# A nanobody against a Bacillaceae glutaredoxin family protein

The starting design is a nanobody that sits against its target, a glutaredoxin family protein from Bacillaceae, using two loops. CDR2 lies along a target strand, while CDR3 reaches from that strand to a neighbouring helix and loop.

Target sequence: MKQQLTLYSKQNCHLCEVAKEELEKVKKQIGCSYEEIDIYENDELLELYGLMIPVVQYNGEIIQYGQITHHAITSFLNNGT

Starting nanobody: QVQLVESGGGVVQTGDSLMLSCTVSGHVDSRNPRGWFRQTPRKQREFVAAINYNGYVEIYGNSVKGRFTVSRDNAKNMVYLRMNSLKPEDTAVYFCAVHSRRDGGFFYEKYYKYWGQGTQVTVSS

Structure prediction before any mutation:
Amino acid sequence: MKQQLTLYSKQNCHLCEVAKEELEKVKKQIGCSYEEIDIYENDELLELYGLMIPVVQYNGEIIQYGQITHHAITSFLNNGT
Amino acid sequence: QVQLVESGGGVVQTGDSLMLSCTVSGHVDSRNPRGWFRQTPRKQREFVAAINYNGYVEIYGNSVKGRFTVSRDNAKNMVYLRMNSLKPEDTAVYFCAVHSRRDGGFFYEKYYKYWGQGTQVTVSS
Repeated sequence: MKQQLTLYSKQNCHLCEVAKEELEKVKKQIGCSYEEIDIYENDELLELYGLMIPVVQYNGEIIQYGQITHHAITSFLNNGT
Repeated sequence: QVQLVESGGGVVQTGDSLMLSCTVSGHVDSRNPRGWFRQTPRKQREFVAAINYNGYVEIYGNSVKGRFTVSRDNAKNMVYLRMNSLKPEDTAVYFCAVHSRRDGGFFYEKYYKYWGQGTQVTVSS
């Protein structure tokens, strides 16, 4: 099964837009895709992640939050994959 | 049976550093995050710090960010809190805890299922 990143985000969120730009770089550089989930579509997600967004998750664990950088994401994926 | 034991508390002066340790024993999912909370007699328990299994995610309460560092040793099943630039406001009983989930909800004590007895930290003026 192909593994991918998850981005927890919301609308009207500058850091979330920056995170998407950084994750597109990850996709270009190492081919790892991501799915985006709007936390306001689920009350549980809002409680779990609302104070941390944007949140990048891989294999059920957060690997970076707040200020997302493609360097940190690719470093994690290269060392763990 | 899961048991958490904090150590390293004591009386120190404003500006000092102190390191707390927490030993986690028993059958606990090692992949669950660890957290630190603190309590003063007249306030609700306050979130201090948390660290996830892989160690890449460290989360801090606003009042301690930049001064405290959380870390963990998965091989020894220990979690640590290094406290620098201590202030009288940091005076509290410090508790370590094991999170009930793999991530999320780090700030809320309701998401932590195992707790230690606490260790007192007192910071004098």

The structures and the changes in binding described here are all computed, with no confirmation by measurement. Numbering is sequential along each chain and follows no antibody scheme. Residues belong to the nanobody unless marked as the target's.

## CDR2 near target Phe76 and Glu61

The first variant pairs p.Tyr56Asp with p.Arg101Thr. Tyr56 rests on target Phe76, while Arg101 forms a salt bridge with target Glu44 and leans on target Leu48. The predicted effect on affinity is strongly detrimental. The complex cannot be modelled reliably, so the new contacts are unknown. Losing the aromatic contact, the salt bridge or both could be responsible.

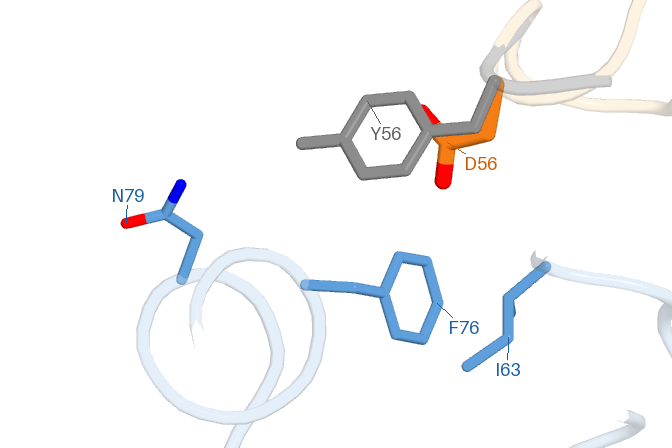
Close-up of p.Tyr56Asp laid onto the earlier design's pose, with the old side chain gray, the new one orange and target Ile63, Phe76 and Asn79 blue. Only one of the repeated predictions is pictured each time, with dashes for its possible hydrogen bonds; the description keeps to bonds found in a majority of the models.

Next, p.Tyr56Trp enlarges the ring that meets target Phe76. Seemingly, predicted affinity is about the same as for the starting design, which stays in place. Tryptophan touches the same phenylalanine, and its extra surface appears to find no further partner.

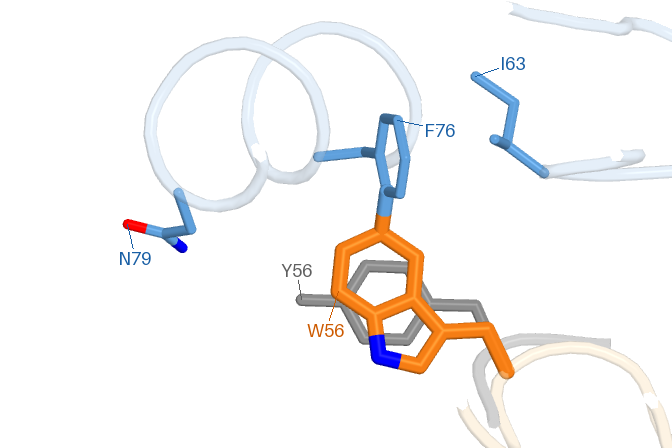
Close-up of p.Tyr56Trp with target Ile63, Phe76 and Asn79.

With p.Tyr53Gly, a ring lying against target Glu61 is removed. Think of this as a predicted upgrade to binding, and it is carried forward. Gly53 makes no lasting contact, but Tyr56 now reaches target Ile63. A smaller, more flexible residue may let CDR2 settle against the strand.

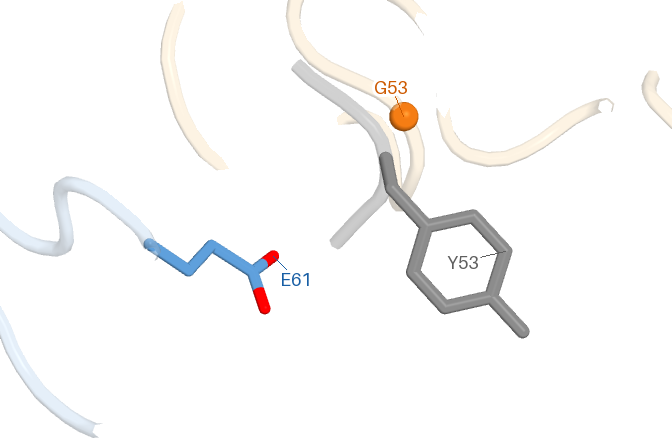
Close-up of p.Tyr53Gly with target Glu61.

## The target helix and the adjoining strands

The mutation p.Tyr111His replaces a tyrosine that hydrogen bonds to target Glu47 and covers target Glu47 and Leu48. The computed effect is unfavorable for binding, so tyrosine stays. Histidine keeps the hydrogen bond without the packing, suggesting that the larger ring matters. Asp103 also stops leaning on target Tyr49, and Phe107 on target Met52.

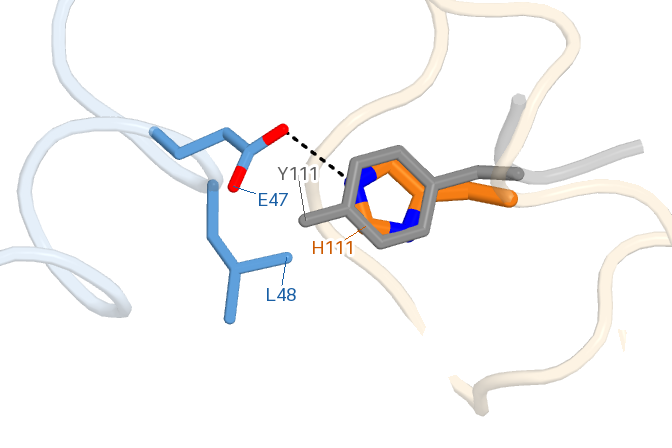
Close-up of p.Tyr111His with target Glu47 and Leu48.

Now take p.Asn52Gln with p.Asp103Ser. Both old residues hydrogen bond to the backbone of target Ile62. Asp103 also bonds to target Tyr49 and Gln57 and lies against target Tyr49 and Ile62. The expected effect on affinity is beneficial, and both mutations are kept.

Gln52 retains the backbone bond and adds packing against target Glu61 and Ile62, while Asn54 settles against that glutamate. Ser103 keeps only the bonds to target Tyr49 and Gln57. Longer reach at 52 or less negative charge near target Glu61 could explain the gain, but the pairing cannot separate them.

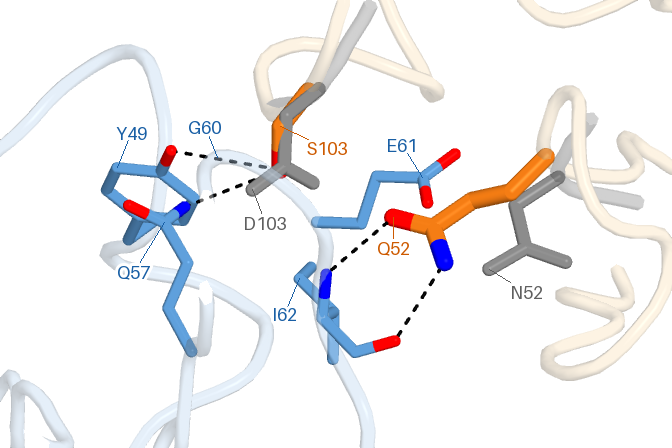
Close-up of p.Asn52Gln and p.Asp103Ser with target Tyr49, Gln57, Gly60, Glu61 and Ile62.

## The tip of CDR2

In p.Tyr56Arg, a charged chain replaces the ring touching target Ile63 and Phe76. Modelled affinity seems about level with the best design so far, and the mutation is not adopted. Arginine holds on to target Phe76 alone. Since tryptophan is also neutral, this position probably accepts various large side chains.

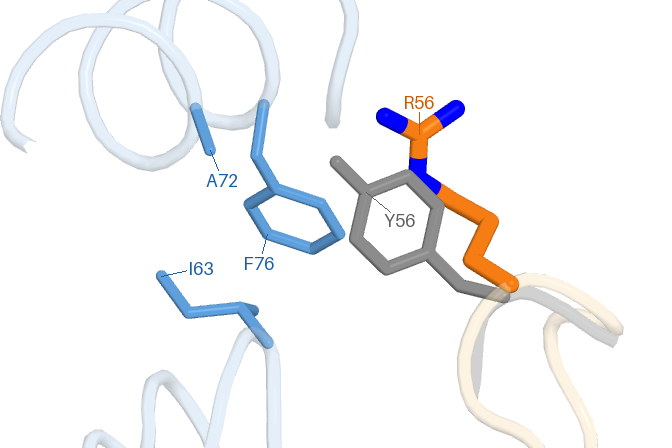
Close-up of p.Tyr56Arg with target Ile63, Ala72 and Phe76.

Nearby, p.Asn54His changes a residue that hydrogen bonds to target Glu61 and rests against it. Think of it as a large upgrade to predicted binding, which joins the best design so far. His54 contacts target Glu61 and Phe76, bonds through its own backbone to that glutamate, and bonds to the backbone of target Ile62.

Gly53 gains a backbone bond to target Glu61, while Ser103 bonds to the backbone of target Gly60 and touches target Ile62. Tyr56 leaves target Ile63 and Phe76. Histidine likely suits this spot because its ring can both meet an aromatic neighbour and hydrogen bond to the strand.

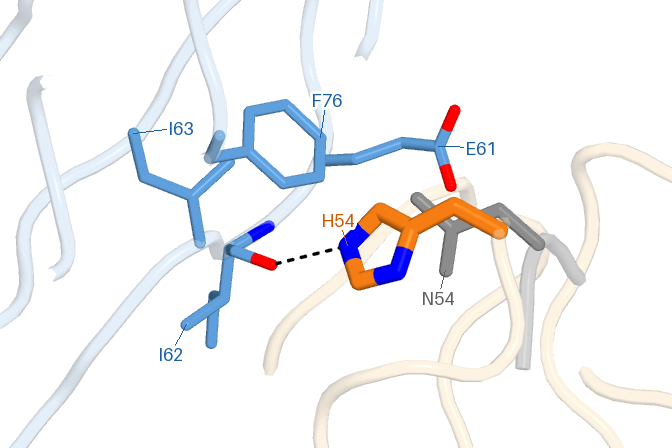
Close-up of p.Asn54His with target Glu61, Ile62, Ile63 and Phe76.

## Side chains facing the helix, strand and loop

In CDR3, p.Tyr108Gly removes a ring resting on target Glu47. The predicted effect is strongly unfavorable for binding. Glycine has no persistent contact with the target. Lost surface is a plausible cause, and the loop may also become too flexible.

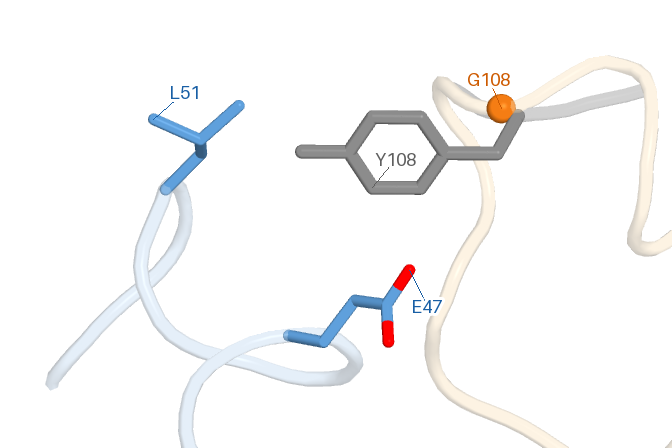
Close-up of p.Tyr108Gly with target Glu47 and Leu51.

The mutation p.His54Ile puts a branched hydrocarbon where histidine engages target Glu61, Ile62 and Phe76. Its computed effect on affinity is severely detrimental. Isoleucine merely touches target Glu61. Gln52 and Gly53 lose their hold on that residue, and Ser103 loses its bond to target Gly60. Hydrophobic bulk alone apparently cannot support this network.

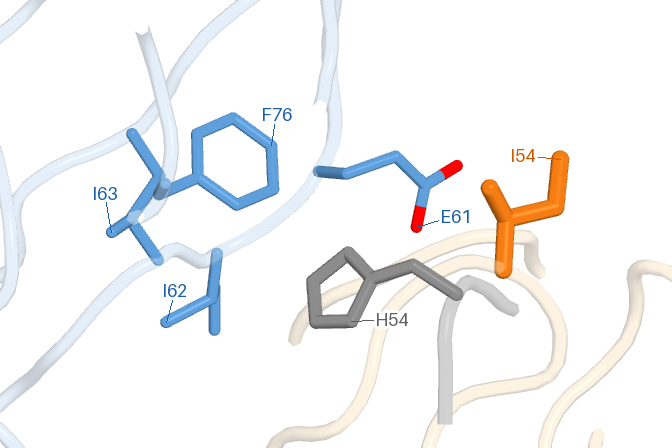
Close-up of p.His54Ile with target Glu61, Ile62, Ile63 and Phe76.

Another variant combines p.Val57Tyr and p.Tyr108Arg. Val57 nestles among target Ile62, Ile63 and Tyr65, and Tyr108 meets target Glu47. Predicted affinity appears far lower than for the best design so far. No trustworthy arrangement of the complex emerges, so contacts cannot explain the drop. Tyrosine may crowd the valine's site, though losing the ring at 108 could also be enough.

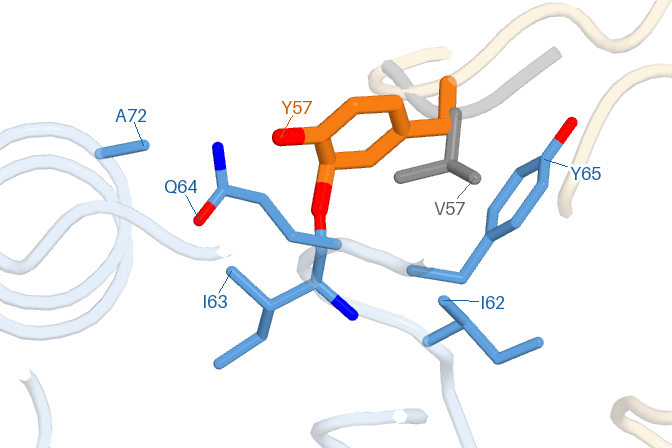
Close-up of p.Val57Tyr with target Ile62, Ile63, Gln64, Tyr65 and Ala72.

Consider p.Gly53Arg with p.Phe107Asn. The Gly53 backbone bonds to target Glu61, and Phe107 covers target Leu51 and Met52. Think of the pair as a major downgrade to expected binding. Arg53 forms a salt bridge with target Glu61, Arg102 touches that glutamate and Tyr56 returns to target Phe76. However, Gln52 and His54 let go of target Glu61, and Asn107 finds no stable partner. Either a disturbed CDR2 or an uncovered hydrophobic patch could outweigh the new charge pair.

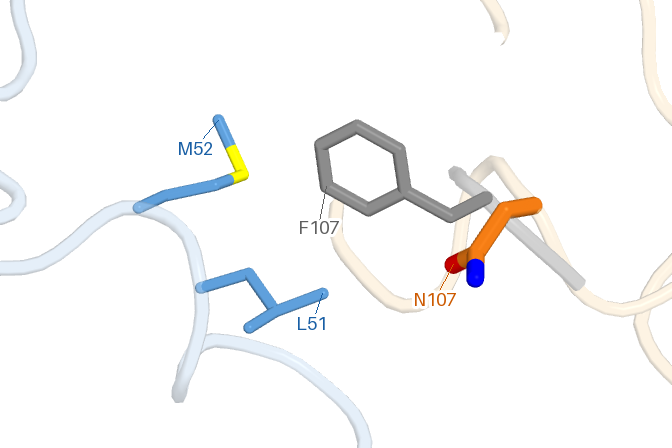
Close-up of p.Phe107Asn with target Leu51 and Met52.

## The polar site at target Tyr49 and Gln57

Here p.Ile59Ser comes with p.Ser103Asp. Ile59 lies against target Met52 and Tyr65, while Ser103 bonds to target Tyr49, Gln57 and Gly60 and touches target Ile62. The modelled effect is highly unfavorable for binding.

Ser59 trades its packing for a hydrogen bond to target Tyr65. Asp103 packs more widely and shifts its bond from the backbone of target Gly60 to that of target Ile62, as Gln52 and Gly53 lose their hydrogen bonds to the strand. Lost hydrophobic contact and the returning charge are both plausible causes.

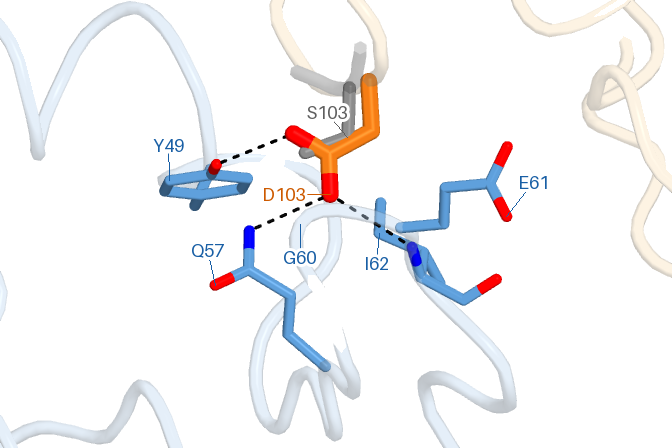
Close-up of p.Ser103Asp with target Tyr49, Gln57, Gly60, Glu61 and Ile62.

The pair p.His54Phe and p.Ser103Asn alters the same serine, along with the histidine engaging target Glu61, Ile62 and Phe76. The predicted effect on affinity is very detrimental. Asn103 reproduces the serine's contacts, whereas Phe54 keeps the histidine's packing without its hydrogen bonds. Gln52 and Gly53 also release target Glu61. The resemblance to p.His54Ile points toward position 54, although asparagine may contribute.

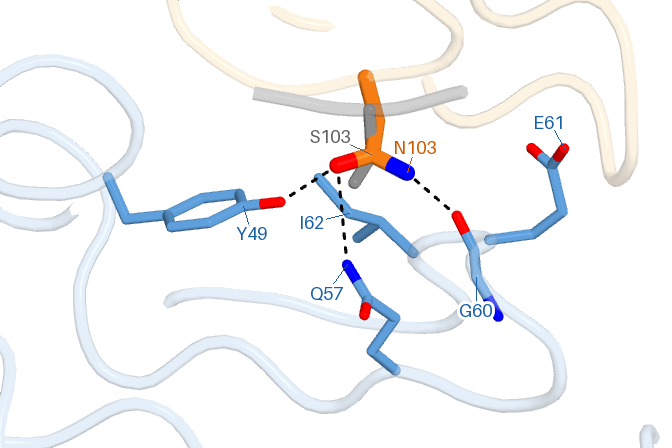
Close-up of p.Ser103Asn with target Tyr49, Gln57, Gly60, Glu61 and Ile62.

## Backbone contacts and the middle of CDR3

With p.Glu58Pro, the residue replaced is one whose backbone hydrogen bonds to target Tyr65. Seemingly, computed affinity falls far below that of the best design so far. Proline only grazes the tyrosine, and its missing amide hydrogen and rigid ring probably spoil the fit. His54 exchanges its contacts with target Ile62 and Phe76 for a further bond to target Glu61. Tyr56 regains target Phe76, and Ser103 loses target Gly60.

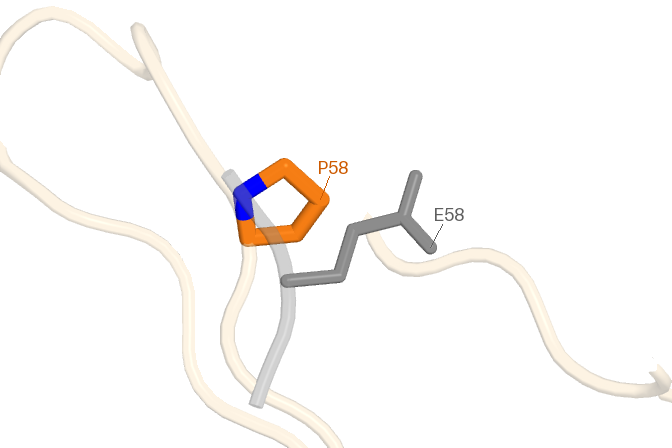
Close-up of p.Glu58Pro, with no target residue near enough to be drawn.

Next come p.Phe107Leu and p.Tyr108Lys, replacing one ring on target Leu51 and Met52 and another on target Glu47. Think of these as a predicted downgrade to binding. Lys108 still touches the glutamate but forms no salt bridge, and Leu107 just brushes target Leu51. Leucine may be too short for the patch, though neither mutation is tested alone.

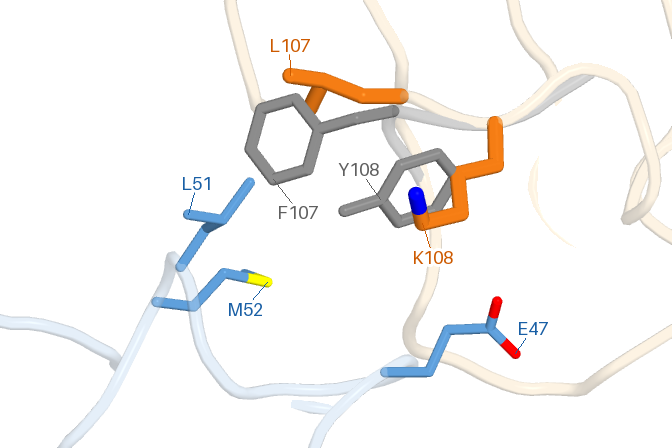
Close-up of p.Phe107Leu and p.Tyr108Lys with target Glu47, Leu51 and Met52.

On its own, p.Ser103Glu lengthens and charges the residue contacting target Tyr49, Gln57, Gly60 and Ile62. The expected effect is sharply unfavorable for binding. Glutamate bonds to target Tyr49, Gln57 and the Ile62 backbone, and presses against target Tyr49, Glu61 and Ile62. Meanwhile Gln52, Gly53 and His54 each lose an interaction with target Glu61. A bulky acid beside that glutamate likely disrupts the grip of CDR2.

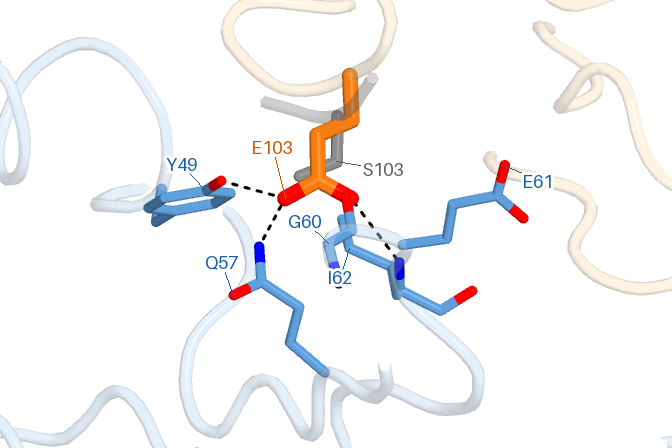
Close-up of p.Ser103Glu with target Tyr49, Gln57, Gly60, Glu61 and Ile62.

The mutation p.Gly105Ala adds a methyl group where the nanobody backbone bonds to the backbone of target Leu48. The modelled effect on affinity is strongly detrimental. Alanine keeps the bond and touches the leucine, but Tyr111 comes off target Leu48, Tyr108 comes off target Glu47, and Gln52 loses its bond to target Ile62. Even a methyl group may be enough to shift this close-fitting loop.

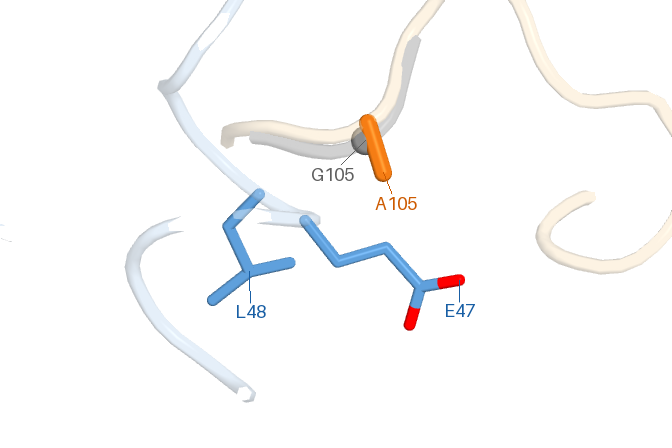
Close-up of p.Gly105Ala with target Glu47 and Leu48.

## The whole interface

The best design overall carries p.Asn52Gln, p.Tyr53Gly, p.Asn54His and p.Asp103Ser. It is predicted to bind far better than the starting nanobody, and its interface is modelled with confidence.

Final sequence: QVQLVESGGGVVQTGDSLMLSCTVSGHVDSRNPRGWFRQTPRKQREFVAAIQGHGYVEIYGNSVKGRFTVSRDNAKNMVYLRMNSLKPEDTAVYFCAVHSRRSGGFFYEKYYKYWGQGTQVTVSS

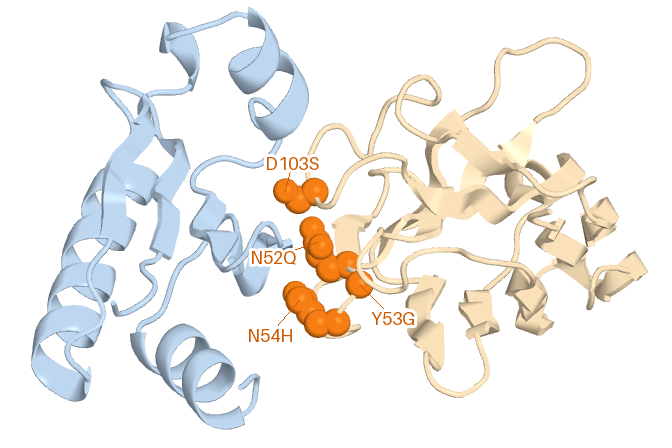
The whole final complex, with the target pale blue, the nanobody pale orange and the side chains that differ from the start as orange spheres.

Around target Glu61, Ile62 and Phe76, the predictions favor glycine at 53 and histidine, a ring that can hydrogen bond, at 54. They also favor glutamine at 52 together with a small, neutral serine at 103, facing target Tyr49 and Gln57. Val57 and Ile59 supply hydrophobic contact on either side of the backbone bond from 58, while position 56 looks more permissive.

Along the target helix and loop, the predictions favor glycine at 105 and large aromatic residues at 108, 111 and probably 107, with Arg101 and Lys110 pairing with target Glu44 and Glu47. They argue against proline at 58, a purely hydrophobic residue at 54, a long acidic side chain at 103, and new contacts that come at the expense of the hydrogen bonds between CDR2 and the target strand.